Student: We are working with a bacterial transcriptional regulator, possibly just one domain of it. The target sequence is: MGFVSKEKFAVEVGKRIKKYREEAGMSQEELAHKCEMYRTYIGHLENGRYSPSAYILMKIAKSLKTPIQNLYP

The binder is a nanobody, which starts as: QVQLVETGGGLVQAGGSLRLSCAASGNISSFSVMGWFRQAPGKQRELVAAIFSDGDTDYADSVKGRFTISRDNTKGSVYLQMNSLKPEDTAVYYCAASYNPYMPSDADYWGRGTQVTVSS

Where is the site?

Tutor: Numbering each chain sequentially, with no antibody scheme, it covers the target's helix residues E29, R39, T40, Y41, H44, Y55, I56 and K59, and loop residues E36, M37, Y38, R49 and Y50. The starting nanobody cannot be placed on the target with confidence. All structures and binding effects here are computed predictions, not measurements.

Student: Does a binder variant with F52->I in CDR2 and P104->V in CDR3 enhance binding?

Tutor: No, it reduces predicted binding. Neither design has a reliable pose, so contacts cannot explain why. The start remains the incumbent, our best design so far.

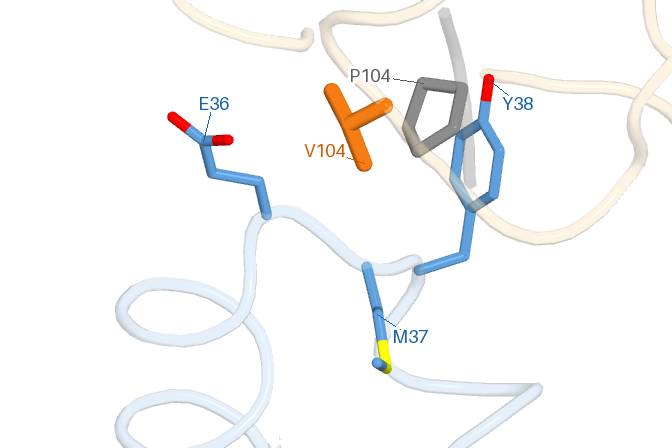
P104->V near target E36, M37 and Y38, with the old side chain gray, the new one orange and target residues blue. Each close-up shows one of several predicted models, with close polar atoms joined by dashes; the description keeps to bonds found in a majority of the models.

Student: How would binding shift with F52->P alone?

Tutor: It would likely weaken. Proline removes an aromatic ring and constrains the backbone, but with the pose still uncertain, either is only a possible cause.

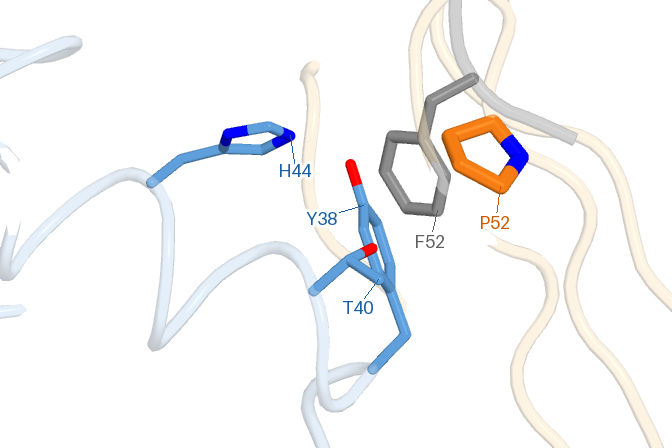
F52->P near target Y38, T40 and H44.

Student: What happens if we go with M103->F in CDR3?

Tutor: Predicted binding improves, and a definite pose emerges. The binder's F103 rests against target M37, Y55 and I56, a hydrophobic patch that plausibly suits a rigid ring better than flexible methionine. This becomes the incumbent.

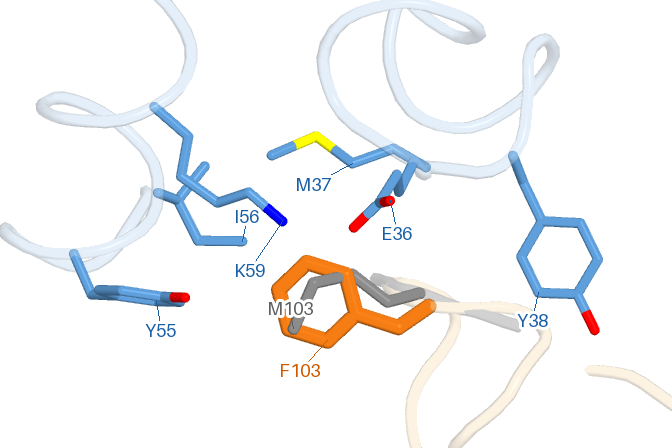
M103->F among target E36, M37, Y38, Y55, I56 and K59.

Student: Do Y102->V and F103->K, both in CDR3, leave binding unchanged?

Tutor: No, predicted binding goes down. V102 keeps tyrosine's backbone hydrogen bond to target Y38 and its contact with Y41, but trades I56 for M37. K103 leaves the hydrophobic patch and forms a salt bridge with target E36, close to the like charge of K59. That looks a poor exchange, though either mutation could be responsible.

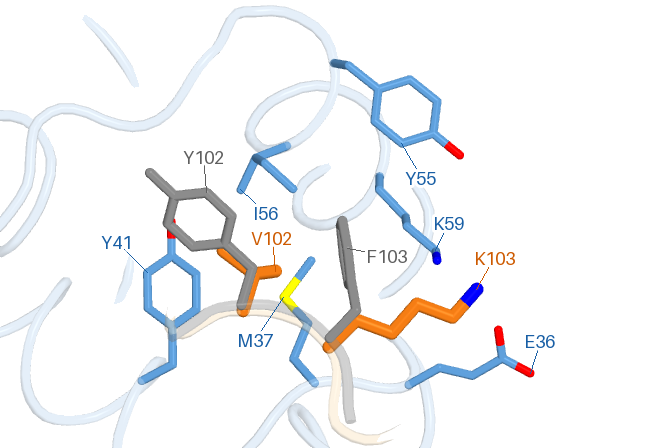
Y102->V and F103->K beside target E36, M37, Y41, Y55, I56 and K59.

Student: Does binding survive T57->S in CDR2 with Y102->G intact?

Tutor: Yes, it is predicted to stay about the same. T57 only grazes target R39 and T40, whereas serine makes a hydrogen bond to R39 involving the backbone. G102 loses contact with target Y41 and I56 but keeps the backbone bond to Y38, and binder F52 gains contact with H44. Gains may offset losses, and the incumbent stays.

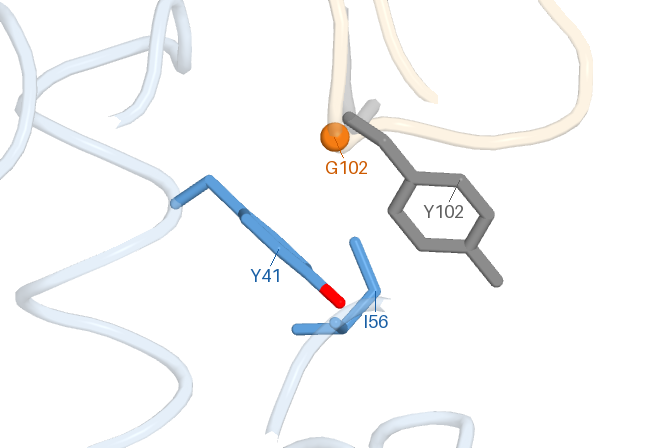
Y102->G beside target Y41 and I56.

Student: Does D58->E in CDR2 with Y102->M weaken or strengthen the grip?

Tutor: It strengthens the predicted grip. Like aspartate, E58 hydrogen-bonds to target T40 and the backbone of R39 and T40. It loses the R39 salt bridge, and its packing shifts from R39 and T40 to Y38 and R39. M102 preserves tyrosine's contacts. Glutamate's extra reach may help, but neither mutation can take sole credit. Both join F103 in the incumbent.

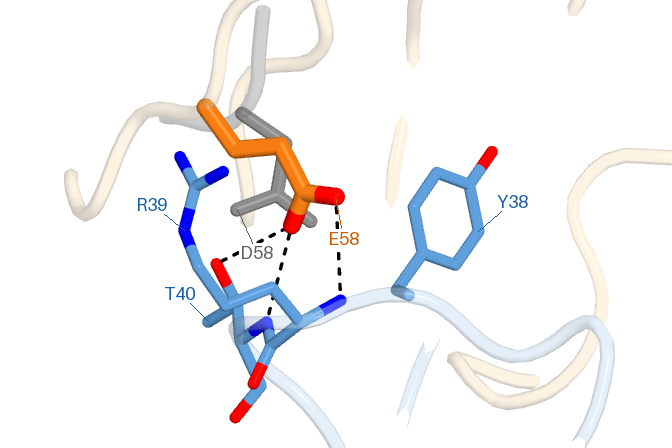
D58->E beside target Y38, R39 and T40.

Student: Does the variant with D54->S and D56->N in CDR2 enhance binding?

Tutor: No, predicted binding falls sharply and the pose becomes uncertain. In the incumbent, both aspartates hydrogen-bond to target H44, and D54 also lies against R49, forming a salt bridge. Removing both negative charges may be too much here, but their roles are not separated.

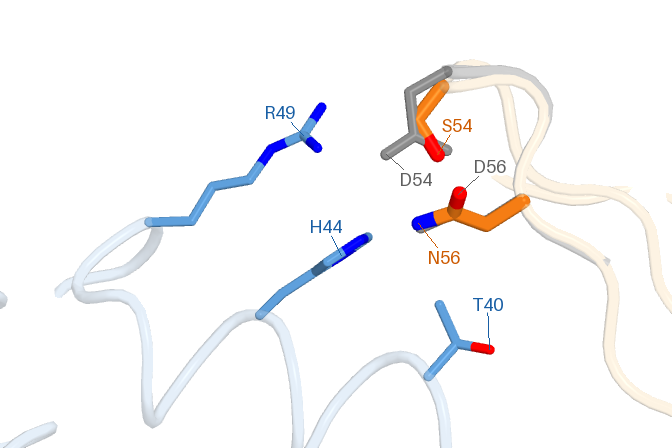
D54->S and D56->N laid onto the earlier design's pose, near target T40, H44 and R49.

Student: How would binding shift with A50->V and F52->Y in CDR2?

Tutor: It would likely weaken greatly, with no dependable pose left. The binder's A50 touches target Y38, and F52 touches Y38 and T40. Both mutations add bulk, so crowding is one possibility.

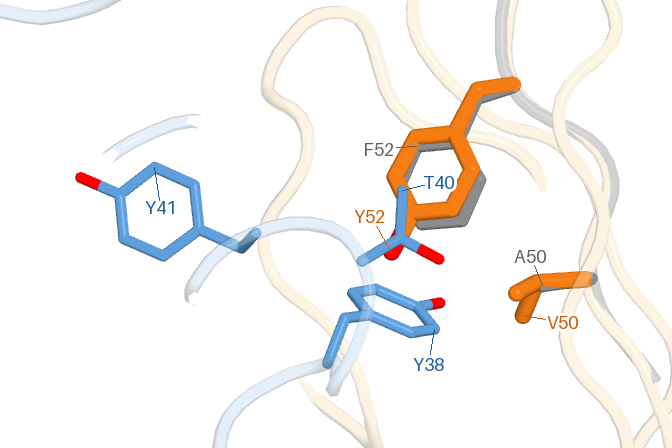
F52->Y and A50->V laid onto the earlier design's pose, near target Y38, T40 and Y41.

Student: What happens with E58->W and F103->Y?

Tutor: Predicted binding gets much weaker, and the placement turns unreliable. Tryptophan cannot reproduce glutamate's carboxylate hydrogen bonds at target R39 and T40, while tyrosine brings a hydroxyl to the patch of M37, Y55 and I56. Either could be costly.

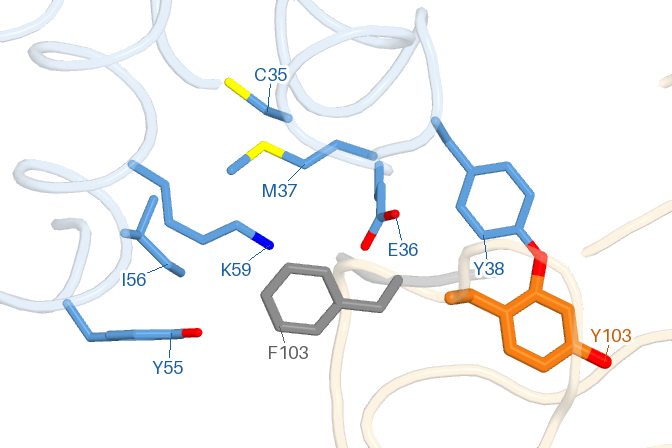
F103->Y among target C35, E36, M37, Y38, Y55, I56 and K59.

Student: Does V33->I in CDR1 leave binding unchanged?

Tutor: No, predicted binding goes down. Both side chains touch target Y38, and binder F52 even gains contact with H44. The contacts do not explain the loss.

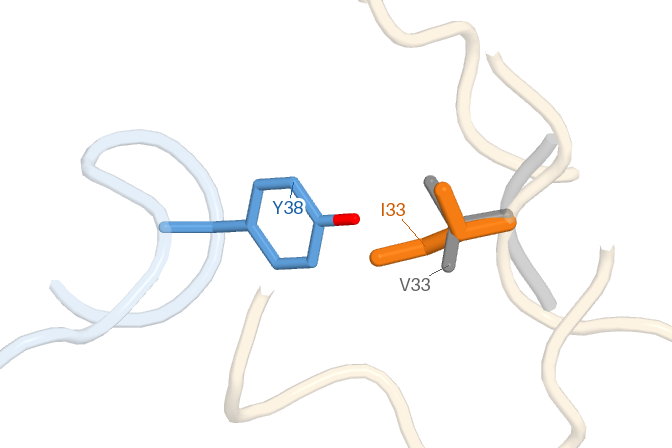
V33->I beside target Y38.

Student: Does binding survive P101->K in CDR3 intact?

Tutor: Yes, it is predicted to be essentially intact. Proline touches target Y41, and lysine reaches Y50 as well. Its hydrocarbon stem can lie against aromatic rings, but there is no clear gain, so the incumbent keeps proline.

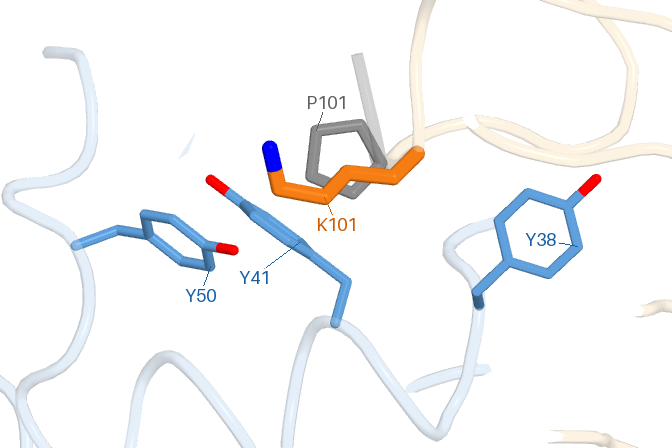
P101->K beside target Y38, Y41 and Y50.

Student: Does D54->T with P101->D weaken or strengthen the grip?

Tutor: It greatly weakens the predicted grip and leaves the pose in doubt. Threonine cannot make D54's salt bridge to target R49, and aspartate puts a short, charged group where proline meets Y41. We cannot divide the blame from this pair.

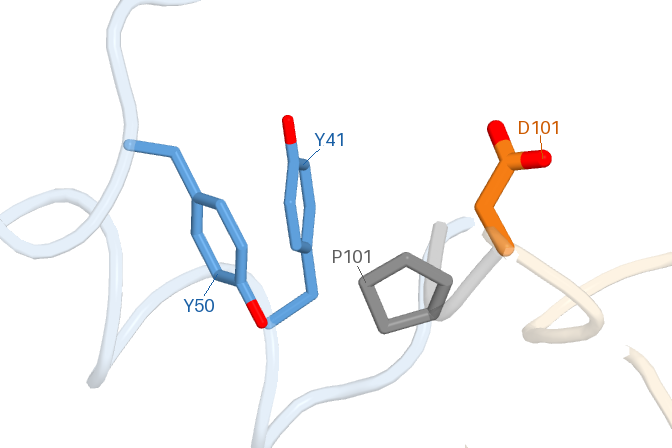
P101->D laid onto the earlier design's pose, near target Y41 and Y50.

Student: Does the variant with P101->D and P104->V enhance binding?

Tutor: No, it greatly reduces predicted binding. D101 only brushes target Y38, Y41 and Y50, losing proline's firm contact with Y41. V104 keeps proline's contacts with target M37 and Y38 and adds a backbone hydrogen bond to E36. Suspicion falls on D101, shared with the previous variant, though it is never tested alone.

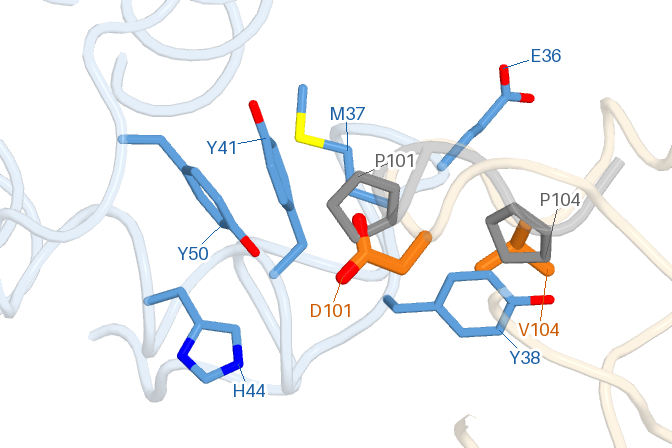
P104->V and P101->D among target E36, M37, Y38, Y41, H44 and Y50.

Student: How would binding shift with F52->H?

Tutor: It would likely weaken a great deal, and the pose is no longer credible. Histidine's smaller, polar ring is presumably a poor substitute for phenylalanine against target Y38 and T40.

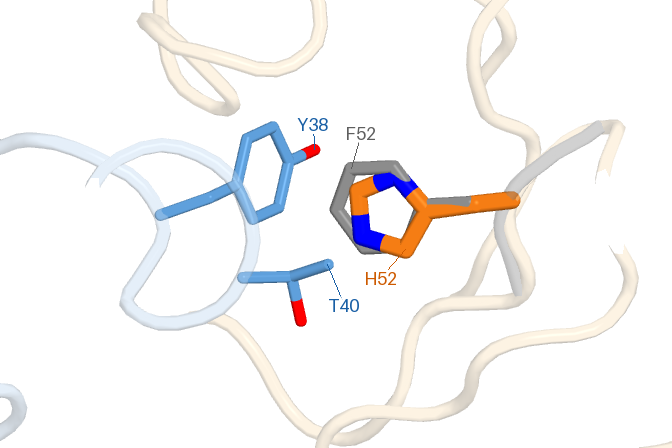
F52->H laid onto the earlier design's pose, near target Y38 and T40.

Student: What happens with F52->Y alone?

Tutor: Predicted binding gets much weaker, again without a trustworthy pose. An added hydroxyl is enough, even without A50->V. Since isoleucine, proline and histidine also appear in poorer variants, the spot by target Y38 and T40 seems to need both phenylalanine's shape and its nonpolar character.

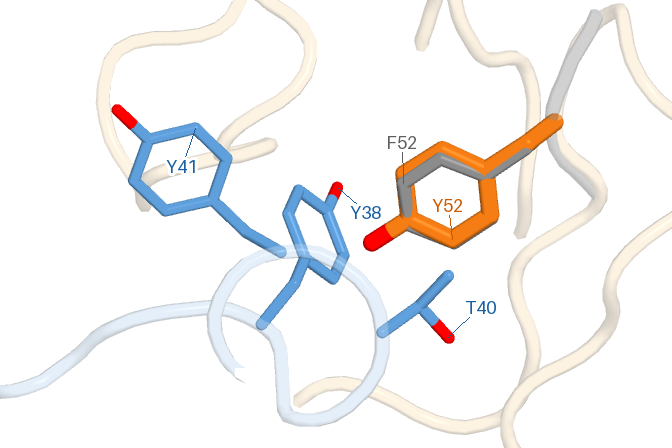
F52->Y laid onto the earlier design's pose, near target Y38, T40 and Y41.

Student: Does P104->F leave binding unchanged?

Tutor: No, predicted binding drops steeply and the placement becomes doubtful. Proline fits against target M37 and Y38. A large ring may not fit there, or the loop may need proline's rigidity, which valine also lacks.

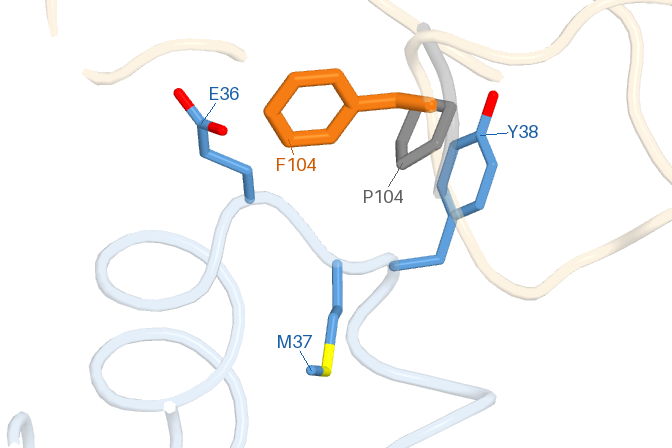
P104->F near target E36, M37 and Y38.

Student: Does binding survive P101->I intact?

Tutor: Yes, and it is predicted to improve. Isoleucine keeps proline's contact with target Y41 and adds Y50. Lysine reaches both without a gain, and aspartate hardly engages them, so these rings appear to favor uncharged, hydrophobic bulk. I101 joins the incumbent.

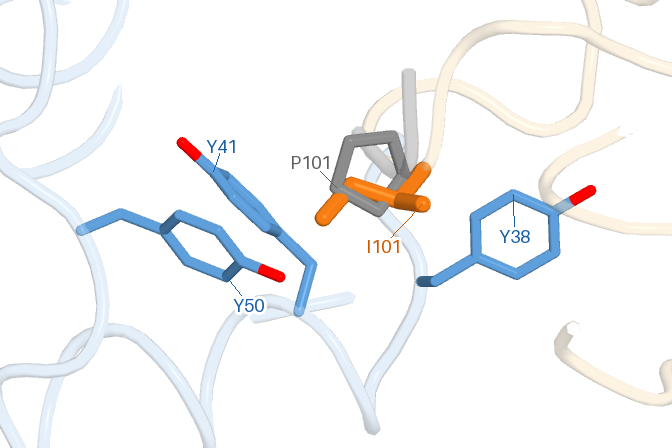
P101->I beside target Y38, Y41 and Y50.

Student: Does D54->S with M102->E weaken or strengthen the grip?

Tutor: Neither, the predicted grip is essentially unchanged. S54 loses the salt bridge to target R49 and makes no lasting contact. E102 keeps methionine's backbone bond to Y38 and its contacts with Y41 and I56. The bridge therefore seems dispensable in this background. That hints that D56->N mattered in the earlier pairing, though the backgrounds differ. The incumbent stays.

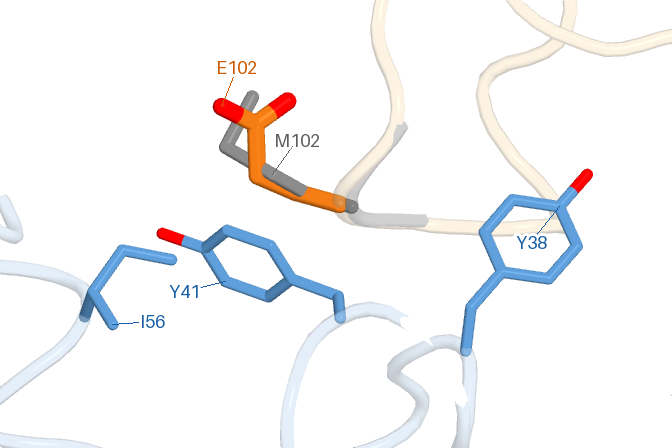
M102->E beside target Y38, Y41 and I56.

Student: Which design is best overall?

Tutor: The incumbent carrying D58->E, P101->I, Y102->M and M103->F. It is predicted to bind far better than the start, with moderate confidence in its interface. Its sequence is: QVQLVETGGGLVQAGGSLRLSCAASGNISSFSVMGWFRQAPGKQRELVAAIFSDGDTEYADSVKGRFTISRDNTKGSVYLQMNSLKPEDTAVYYCAASYNIMFPSDADYWGRGTQVTVSS

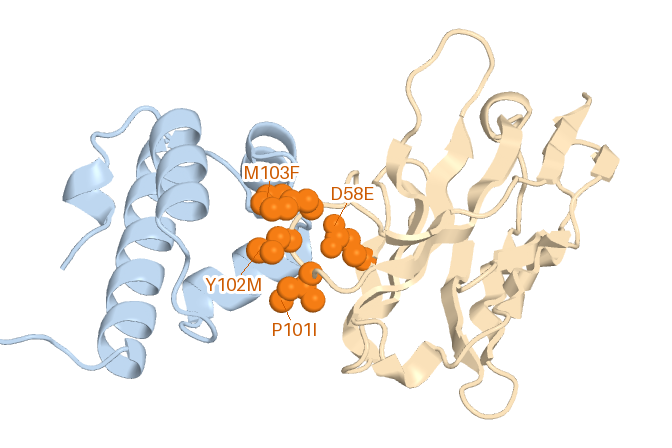
The whole final complex, with the target pale blue, the binder pale orange and side chains that differ from the start as orange spheres.

Student: So what does this target want from a binder?

Tutor: The predictions favor a close, largely nonpolar fit around target Y38, supplied by binder V33, A50, F52, P104 and framework L47. They favor phenylalanine at 103 against target M37, Y55 and I56, and a hydrophobic side chain such as isoleucine at 101 against Y41 and Y50. Binder position 102 tolerates varied side chains, probably because its hydrogen bond to Y38 uses the backbone.

On the polar side, the favored design has binder E58 hydrogen-bonding to target R39 and T40, and retains D56. Salt bridges join binder D54 to target R49 and framework K64 to target E29, but the first appears optional and the second is untested.

The predictions argue against replacing F52 or enlarging V33 or P104. With less certainty, because these mutations come in pairs, they also discourage aspartate at 101, lysine or tyrosine at 103, tryptophan at 58, and removing the charges at 54 and 56 together.